A nanobody against a DUF4154 protein, change by change

The surface this nanobody covers is mostly helical, bordered by a few strand and loop residues, and it mixes greasy side chains with polar and charged ones. It belongs to a DUF4154 domain-containing protein from Burkholderiaceae, and the sequence used here may be just one domain of it. All structures and binding outcomes below are computed predictions, with nothing measured in the lab.

Target sequence: MMWMRRCIALSLCTAGSVAAWHAHAQTDLRKLESAYIFNFTQFTQWPADRMRNGELRVCASAHSSLRDALAALDGRAVGARVWRFTSLAEKRFADCDVLALDDGDNTNAEVRDALASDDALLVIAGVGASAPGEPVVLLIAQDDHLRFDINNTEALRRKLVLSSKLLRLARRLK

Starting nanobody: DVQLVESGGGLVQPGGSLRLSCAASESISSLDMMAWYRQGPGEQRELVAVILDPDIIFYADSVKGRFTISRDNAKNMVYLLMSNLRPEDTAVYYCNRQMGGPWGQGTQVTVSS

In silico complex, binder last:
Amino acid sequence: MMWMRRCIALSLCTAGSVAAWHAHAQTDLRKLESAYIFNFTQFTQWPADRMRNGELRVCASAHSSLRDALAALDGRAVGARVWRFTSLAEKRFADCDVLALDDGDNTNAEVRDALASDDALLVIAGVGASAPGEPVVLLIAQDDHLRFDINNTEALRRKLVLSSKLLRLARRLK
Amino acid sequence: DVQLVESGGGLVQPGGSLRLSCAASESISSLDMMAWYRQGPGEQRELVAVILDPDIIFYADSVKGRFTISRDNAKNMVYLLMSNLRPEDTAVYYCNRQMGGPWGQGTQVTVSS
């Protein structure tokens, strides 16, 4: 009887250790994605009327796996602006300059409305994201690199100007 | 295409230090995210560190606090300063652009206990 309880406890400890290691690897990927998103914002020009108090509003859904990594960049300079993360639970997408999507957003009505809009919103789908529409940038895991596809037609529809330097780096460009 | 050549590897004792260099054949854009990767014996290649500029740097948790990535765009160089080396840091180290490019030959780092 006692030795069976000890076996159960050991199995739980082993499972706990594996789960902690796996969560750590996911955090590193999200930090890398946030660095890419930060980089894309340096290559993007918004219309002049989107400059609010010198802030670049970076948004994600309340449950986004990218939330902590995007928030960690708060206060960083992006040209003449300052990175400010906020949650869509607290803000509408019309108040955002960047919308970062993750896996859970394919059924989010706020995200669907944002994708249907023509607001000057840089919509970036993170690795593994499934979106109910066309993002401007799609991040792709390929082997041990991140690559990205650009829909420049969608960027122009949103009155966003992406630098030719960024466009040349895209895996696919339309 | 930019060609990248890694150097500075060698044999070192645990707790030692090495500085790896990555020389580019032509100018590295300040918009390129540069990275170091490593591949140990029988292991998958893993990301070690990423740099865009001195303020945008990311490290794998296994090396955080011990390794320092830097770049000198005027010299077309990327560096990895490795401190407090451990046997598990033994690997071939590769430099690459994070947004893609061919792999170089790498540079071997061996930490022998």

Residues are numbered sequentially along each chain, without an antibody numbering scheme. CDR1, CDR2 and CDR3 are the nanobody's binding loops. Each variant is made from the running best and compared with it.

Q: What does D55T, in CDR2, do to the starting design?

A: It gives a predicted gain. The starting design cannot be placed reliably on the target, whereas this variant settles with the backbone of T55 hydrogen bonded to the target's R76. That bond does not use the threonine side chain, so the benefit may be indirect, perhaps through loop shape or the removal of a negative charge. D55T is carried forward.

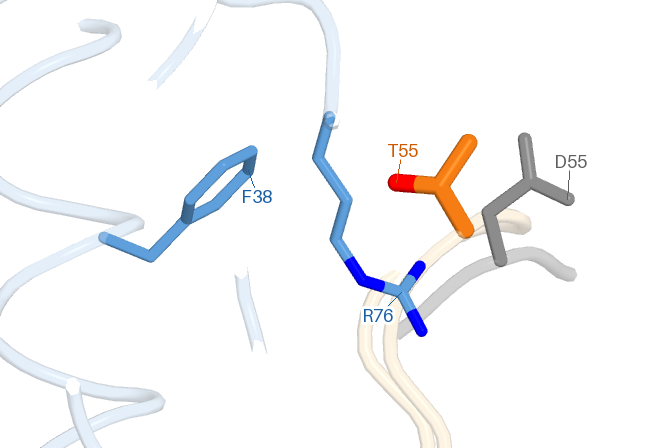
D55T beside the target's F38 and R76, with the old side chain in gray, the new one in orange and target residues in blue. The close-ups each come from a single predicted structure, whose polar contacts are dashed; the text goes by what most predictions agree on, which may be fewer bonds.

Q: How does Y59Q, further along CDR2, compare?

A: The prediction is essentially level, and the running best keeps Y59. The tyrosine's backbone hydrogen bonds to the target's K31, while the glutamine finds no lasting partner. The binder shifts, giving up contacts made by its V50, T55 and I56, and its M33, L52 and I57 gain contacts with the target's N39, F38 and A35, respectively. These trades may roughly cancel.

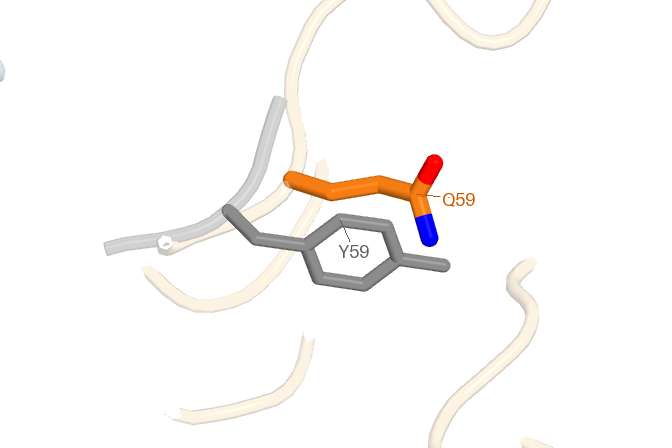
Y59Q, with no target residue near enough to be drawn.

Q: What happens with I56T/F58I, both in CDR2?

A: The variant is a poorer predicted binder and is dropped. In the running best, I56 rests against the target's F38, and F58 against its K31 and A35. With a polar threonine and no aromatic ring, the binder has no dependable placement. Lost hydrophobic packing is a plausible cause, though the two changes cannot be separated.

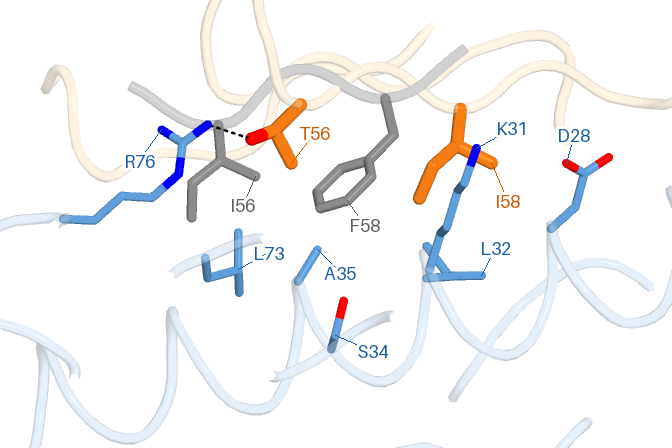
I56T/F58I among target residues including K31, A35, L73 and R76.

Q: What about L52E/I56V, in the same loop?

A: The calculation strongly disfavors it, so neither change is kept. L52 normally lies against the target's N39 and I56 against its F38, but the variant finds no convincing way to dock. Glutamate may put a charge where it is costly to shed water, and the shorter valine may loosen the packing nearby.

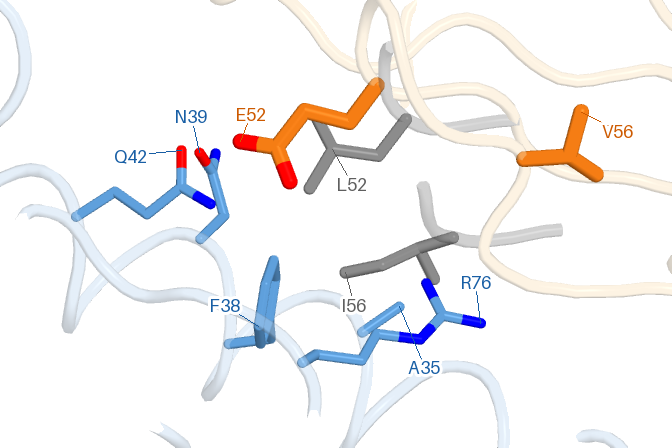
L52E/I56V with the target's A35, F38, N39, Q42 and R76.

Q: How does M33D, in CDR1, fare?

A: It brings a large predicted loss and is discarded. M33 sits against the target's A35 and Y36, and with aspartate there the modelled complex becomes uncertain. This change comes alone, so it is clearly responsible. A methyl group and an aromatic ring probably offer a short, charged side chain little in return for burial.

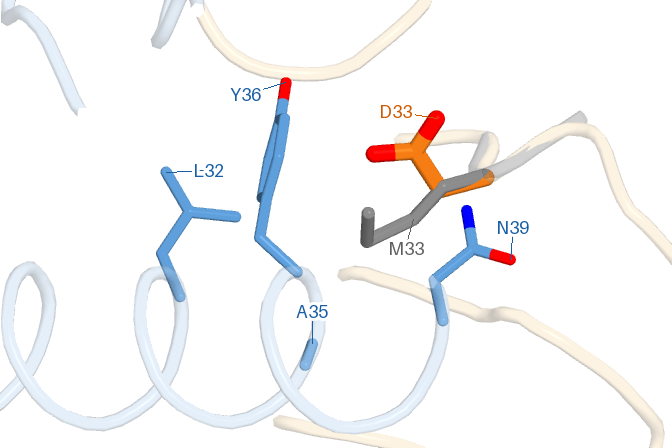
M33D laid onto the earlier design's pose, near the target's L32, A35, Y36 and N39.

Q: What comes of L31I/M33I, both in CDR1?

A: This is a better predicted binder. L31 touches the target's F43 and K165. I31 keeps both, also reaches L166 and L169, and makes a backbone hydrogen bond to the target's N39. I33 retains methionine's contacts with A35 and Y36 and adds N39. Elsewhere, the binder's L52 meets the target's F38, and its I56 meets L73. Isoleucine, hydrophobic and branched close to the backbone, seems to fit these helices snugly, although neither change can take the credit alone. Both join the running best.

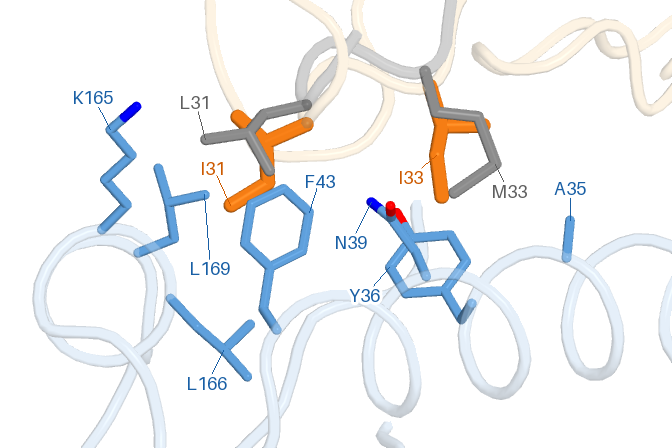
L31I/M33I with the target's A35, Y36, N39, F43, K165, L166 and L169.

Q: Where does P54S/F58W, in CDR2, leave the design?

A: It is a much poorer predicted binder, and the running best stands. P54 only grazes the target's Q42, and serine has no stable contact. F58 lies against the target's K31, A35 and L73, whereas tryptophan keeps K31 and trades the others for D28. The binder's R45, L47 and I56 lose their contacts with the target's D144, D28 and L73, respectively. The larger ring may not fit, or the loop may miss proline's stiffness.

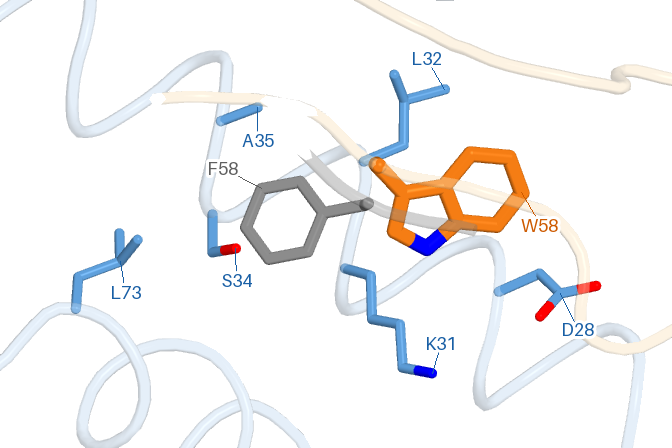
F58W among target residues including D28, K31, A35 and L73.

Q: What is the effect of I28L/D53N, spanning CDR1 and CDR2?

A: It produces a large predicted gain, which the contacts do not explain. Binder position 28 has no lasting contact with either side chain. D53 brushes the target's Q42, and N53 brushes both F38 and Q42. The binder even loses the packing of I56 against the target's L73 and a hydrogen bond from N96 to the target's H145. Removing a charge near the interface might help, but that is a guess. Both changes are carried forward.

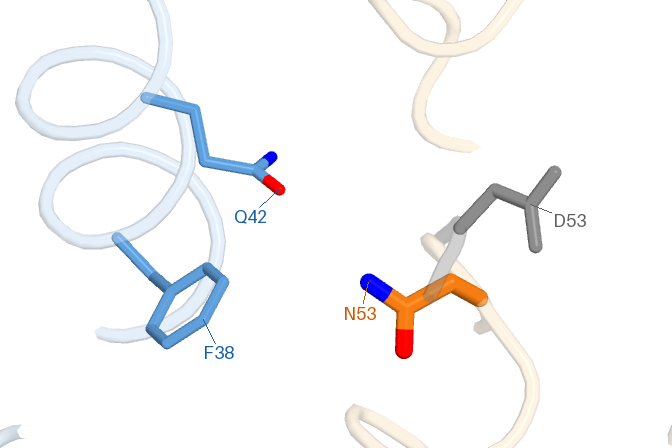
D53N beside the target's F38 and Q42.

Q: What does I56S do in CDR2?

A: The calculation strongly disfavors it, and I56 stays. Isoleucine nestles against the target's F38 and R76, and with a small, polar serine the binder can no longer be placed with confidence. This suggests that hydrophobic bulk matters here, in line with the earlier paired variants carrying threonine or valine.

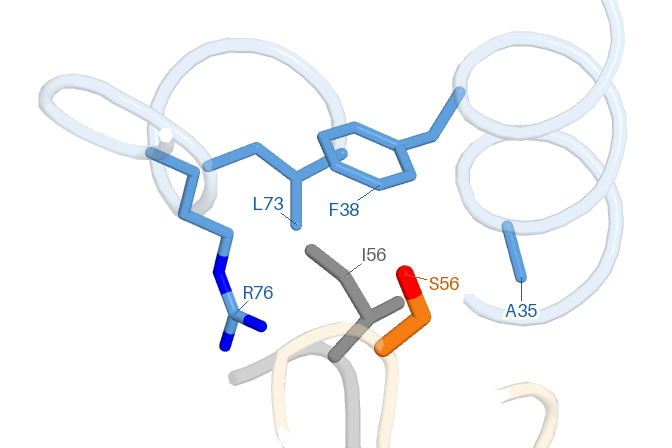
I56S with the target's A35, F38, L73 and R76.

Q: How does Q98I/M99Y, in CDR3, turn out?

A: The result is a large predicted loss, so both changes are left behind. I98 still touches the target's L32 and Y36, but a backbone hydrogen bond to Y36 replaces glutamine's side-chain bond. Y99 keeps methionine's packing against the target's Y36, F148 and L169, while exchanging a backbone bond to Y36 for a hydrogen bond to N39.

Further away, the binder's D61 comes close to the target's D28, and its K64 close to the target's K31, pairing like charges. The binder's I33 also loses A35, and its Y59 loses the bond to K31. The cost may therefore be spread across the interface.

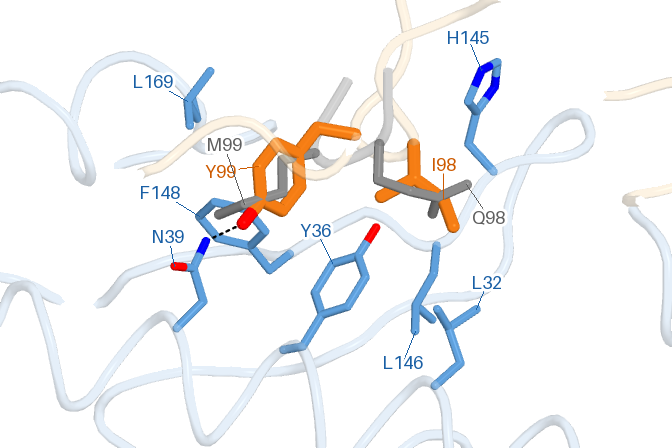
Q98I/M99Y among target residues including L32, Y36, N39, F148 and L169.

Q: What about I31W/Y59W, in CDR1 and CDR2?

A: The variant is a far poorer predicted binder and is set aside. Both tryptophans preserve the backbone hydrogen bonds of their positions, but W31 loses the target's L166 and L169 while keeping F43 and K165. Hydrogen bonding from CDR3 to the target's Y36 is rearranged, and the binder's N96 regains the target's H145. Tryptophan may be too broad to sit where I31 does, though W59 could share the blame.

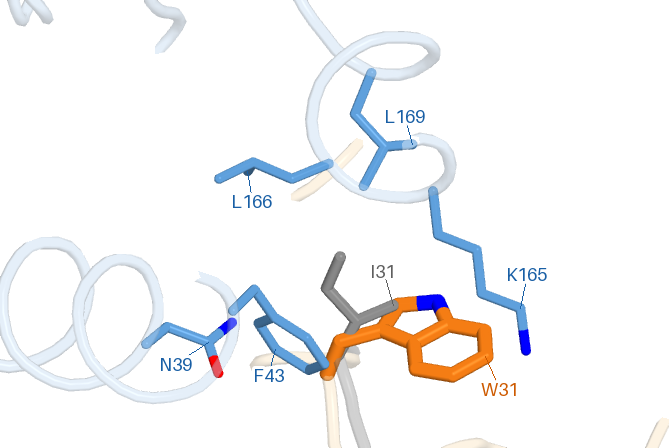
I31W with the target's N39, F43, K165, L166 and L169.

Q: How does S30D/Y59K, in those same loops, compare?

A: It is heavily disfavored by the calculation and is not kept. S30 skims the target's N39, Q42 and F43, and Y59 has its backbone bond to the target's K31. Neither replacement holds a contact. Y59Q lost that bond at no clear cost in an earlier design, so the new charges may matter more, but the contacts leave the cause open.

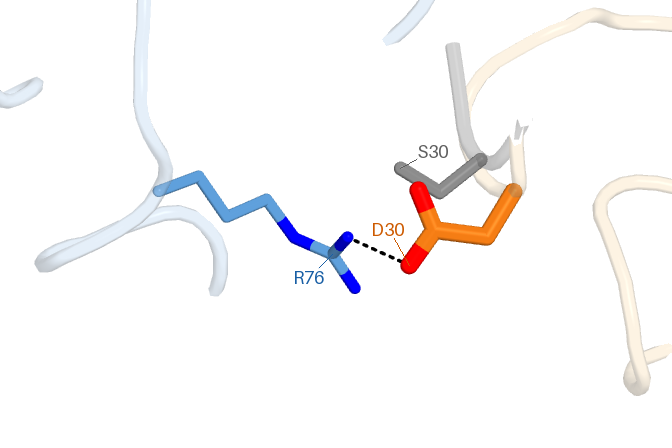
S30D with the target's R76, the old binder laid onto the new pose.

Q: What happens with L52Y/Q98I, in CDR2 and CDR3?

A: There is a large predicted loss, and the running best is unchanged. L52 fits against the target's F38 and N39, while Q98 touches its L32 and hydrogen bonds to its Y36. The variant has no trustworthy docked position. Tyrosine may crowd the helix, and isoleucine has no side-chain group for hydrogen bonding.

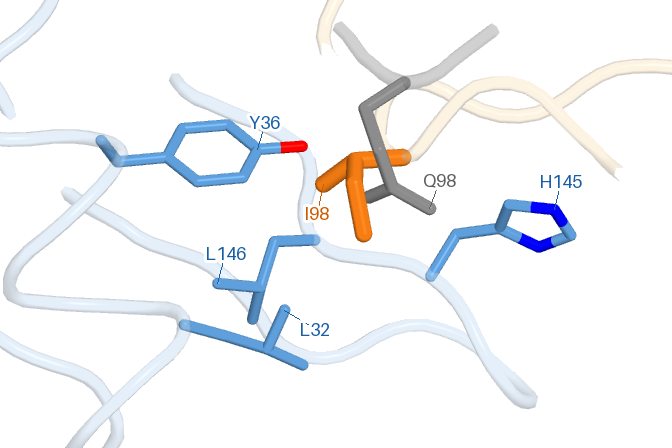
Q98I with the target's L32, Y36, H145 and L146.

Q: What comes of L52H/I56V, within CDR2?

A: This is a much poorer predicted binder, so it is dropped. Histidine keeps leucine's contacts with the target's F38 and N39, adds A35 and hydrogen bonds to N39. Valine, however, loses isoleucine's hold on F38 and R76. The binder's T55 and Y59 lose their backbone bonds and V50 leaves the target's L32, despite new contacts from F58 and Q98. Shortening position 56 is a reasonable suspect given I56S, but histidine may contribute.

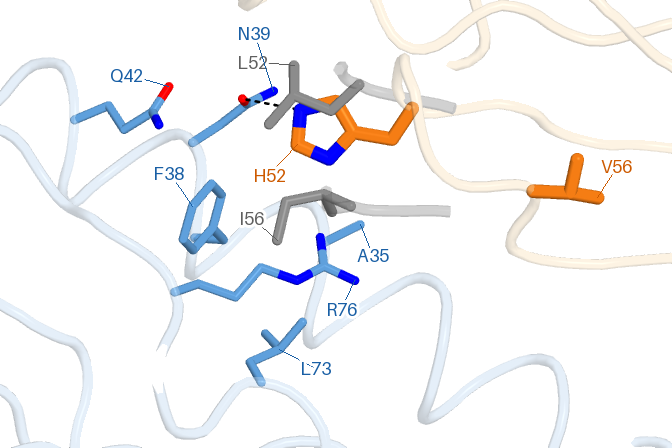
L52H/I56V among target residues including A35, F38, N39 and R76.

Q: How does F58G, in CDR2, fare?

A: The calculation strongly disfavors it, and F58 stays. Glycine has no side chain to cover the target's K31, A35 and L73. The binder shifts, and its I31 loses the target's K165, its D61 loses H24, and its Q98 loses the hydrogen bond to Y36. The ring appears to help seat the whole interface.

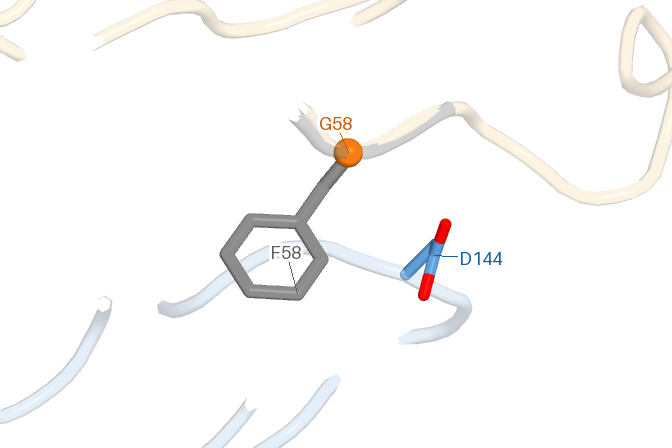
F58G with the target's D144, the old binder laid onto the new pose.

The best design overall carries I28L/L31I/M33I/D53N/D55T. It is a far better predicted binder than the start, with a confidently modelled interface.

Final sequence: DVQLVESGGGLVQPGGSLRLSCAASESLSSIDIMAWYRQGPGEQRELVAVILNPTIIFYADSVKGRFTISRDNAKNMVYLLMSNLRPEDTAVYYCNRQMGGPWGQGTQVTVSS

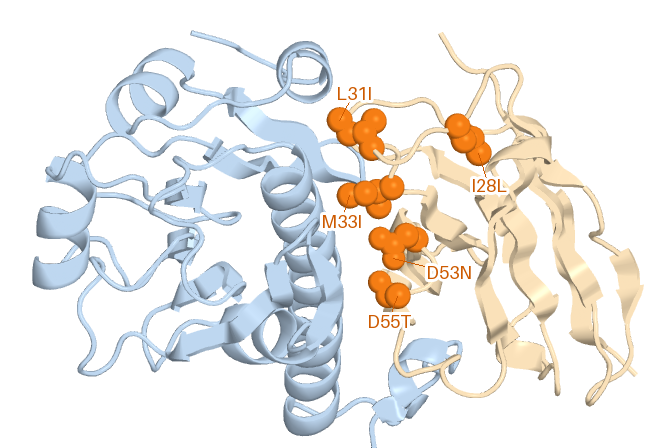
The whole final complex, with the target in pale blue, the binder in pale orange and the side chains that differ from the start as orange spheres.

Against this target, the predictions favor well-sized hydrophobic side chains along the helices. In CDR1, that means isoleucine at 31 for the target's F43, K165, L166 and L169, and at 33 for its A35, Y36 and N39. In CDR2, it means L52 and I56 around the target's F38, and F58 across its K31, A35 and L73. Single changes give the firmest evidence at binder positions 33, 56 and 58.

The favored design surrounds this core with polar contacts. Its Q98 and M99 both pack against and hydrogen bond to the target's Y36, and the backbones of T55 and Y59 bond to the target's R76 and K31. Framework residues R45 and D61 form modelled salt bridges with the target's D144 and K31, though no variant changes them.

The predictions argue against aspartate at binder position 33 and against shrinking 56 or 58. Less certainly, because those changes came in pairs, they disfavor tryptophan at 31 or 58, charged or aromatic residues at 52, and isoleucine at 98. They also lean toward neutral CDR1 and CDR2 loops: every variant that adds an acidic residue there is disfavored, and both that remove one are favored.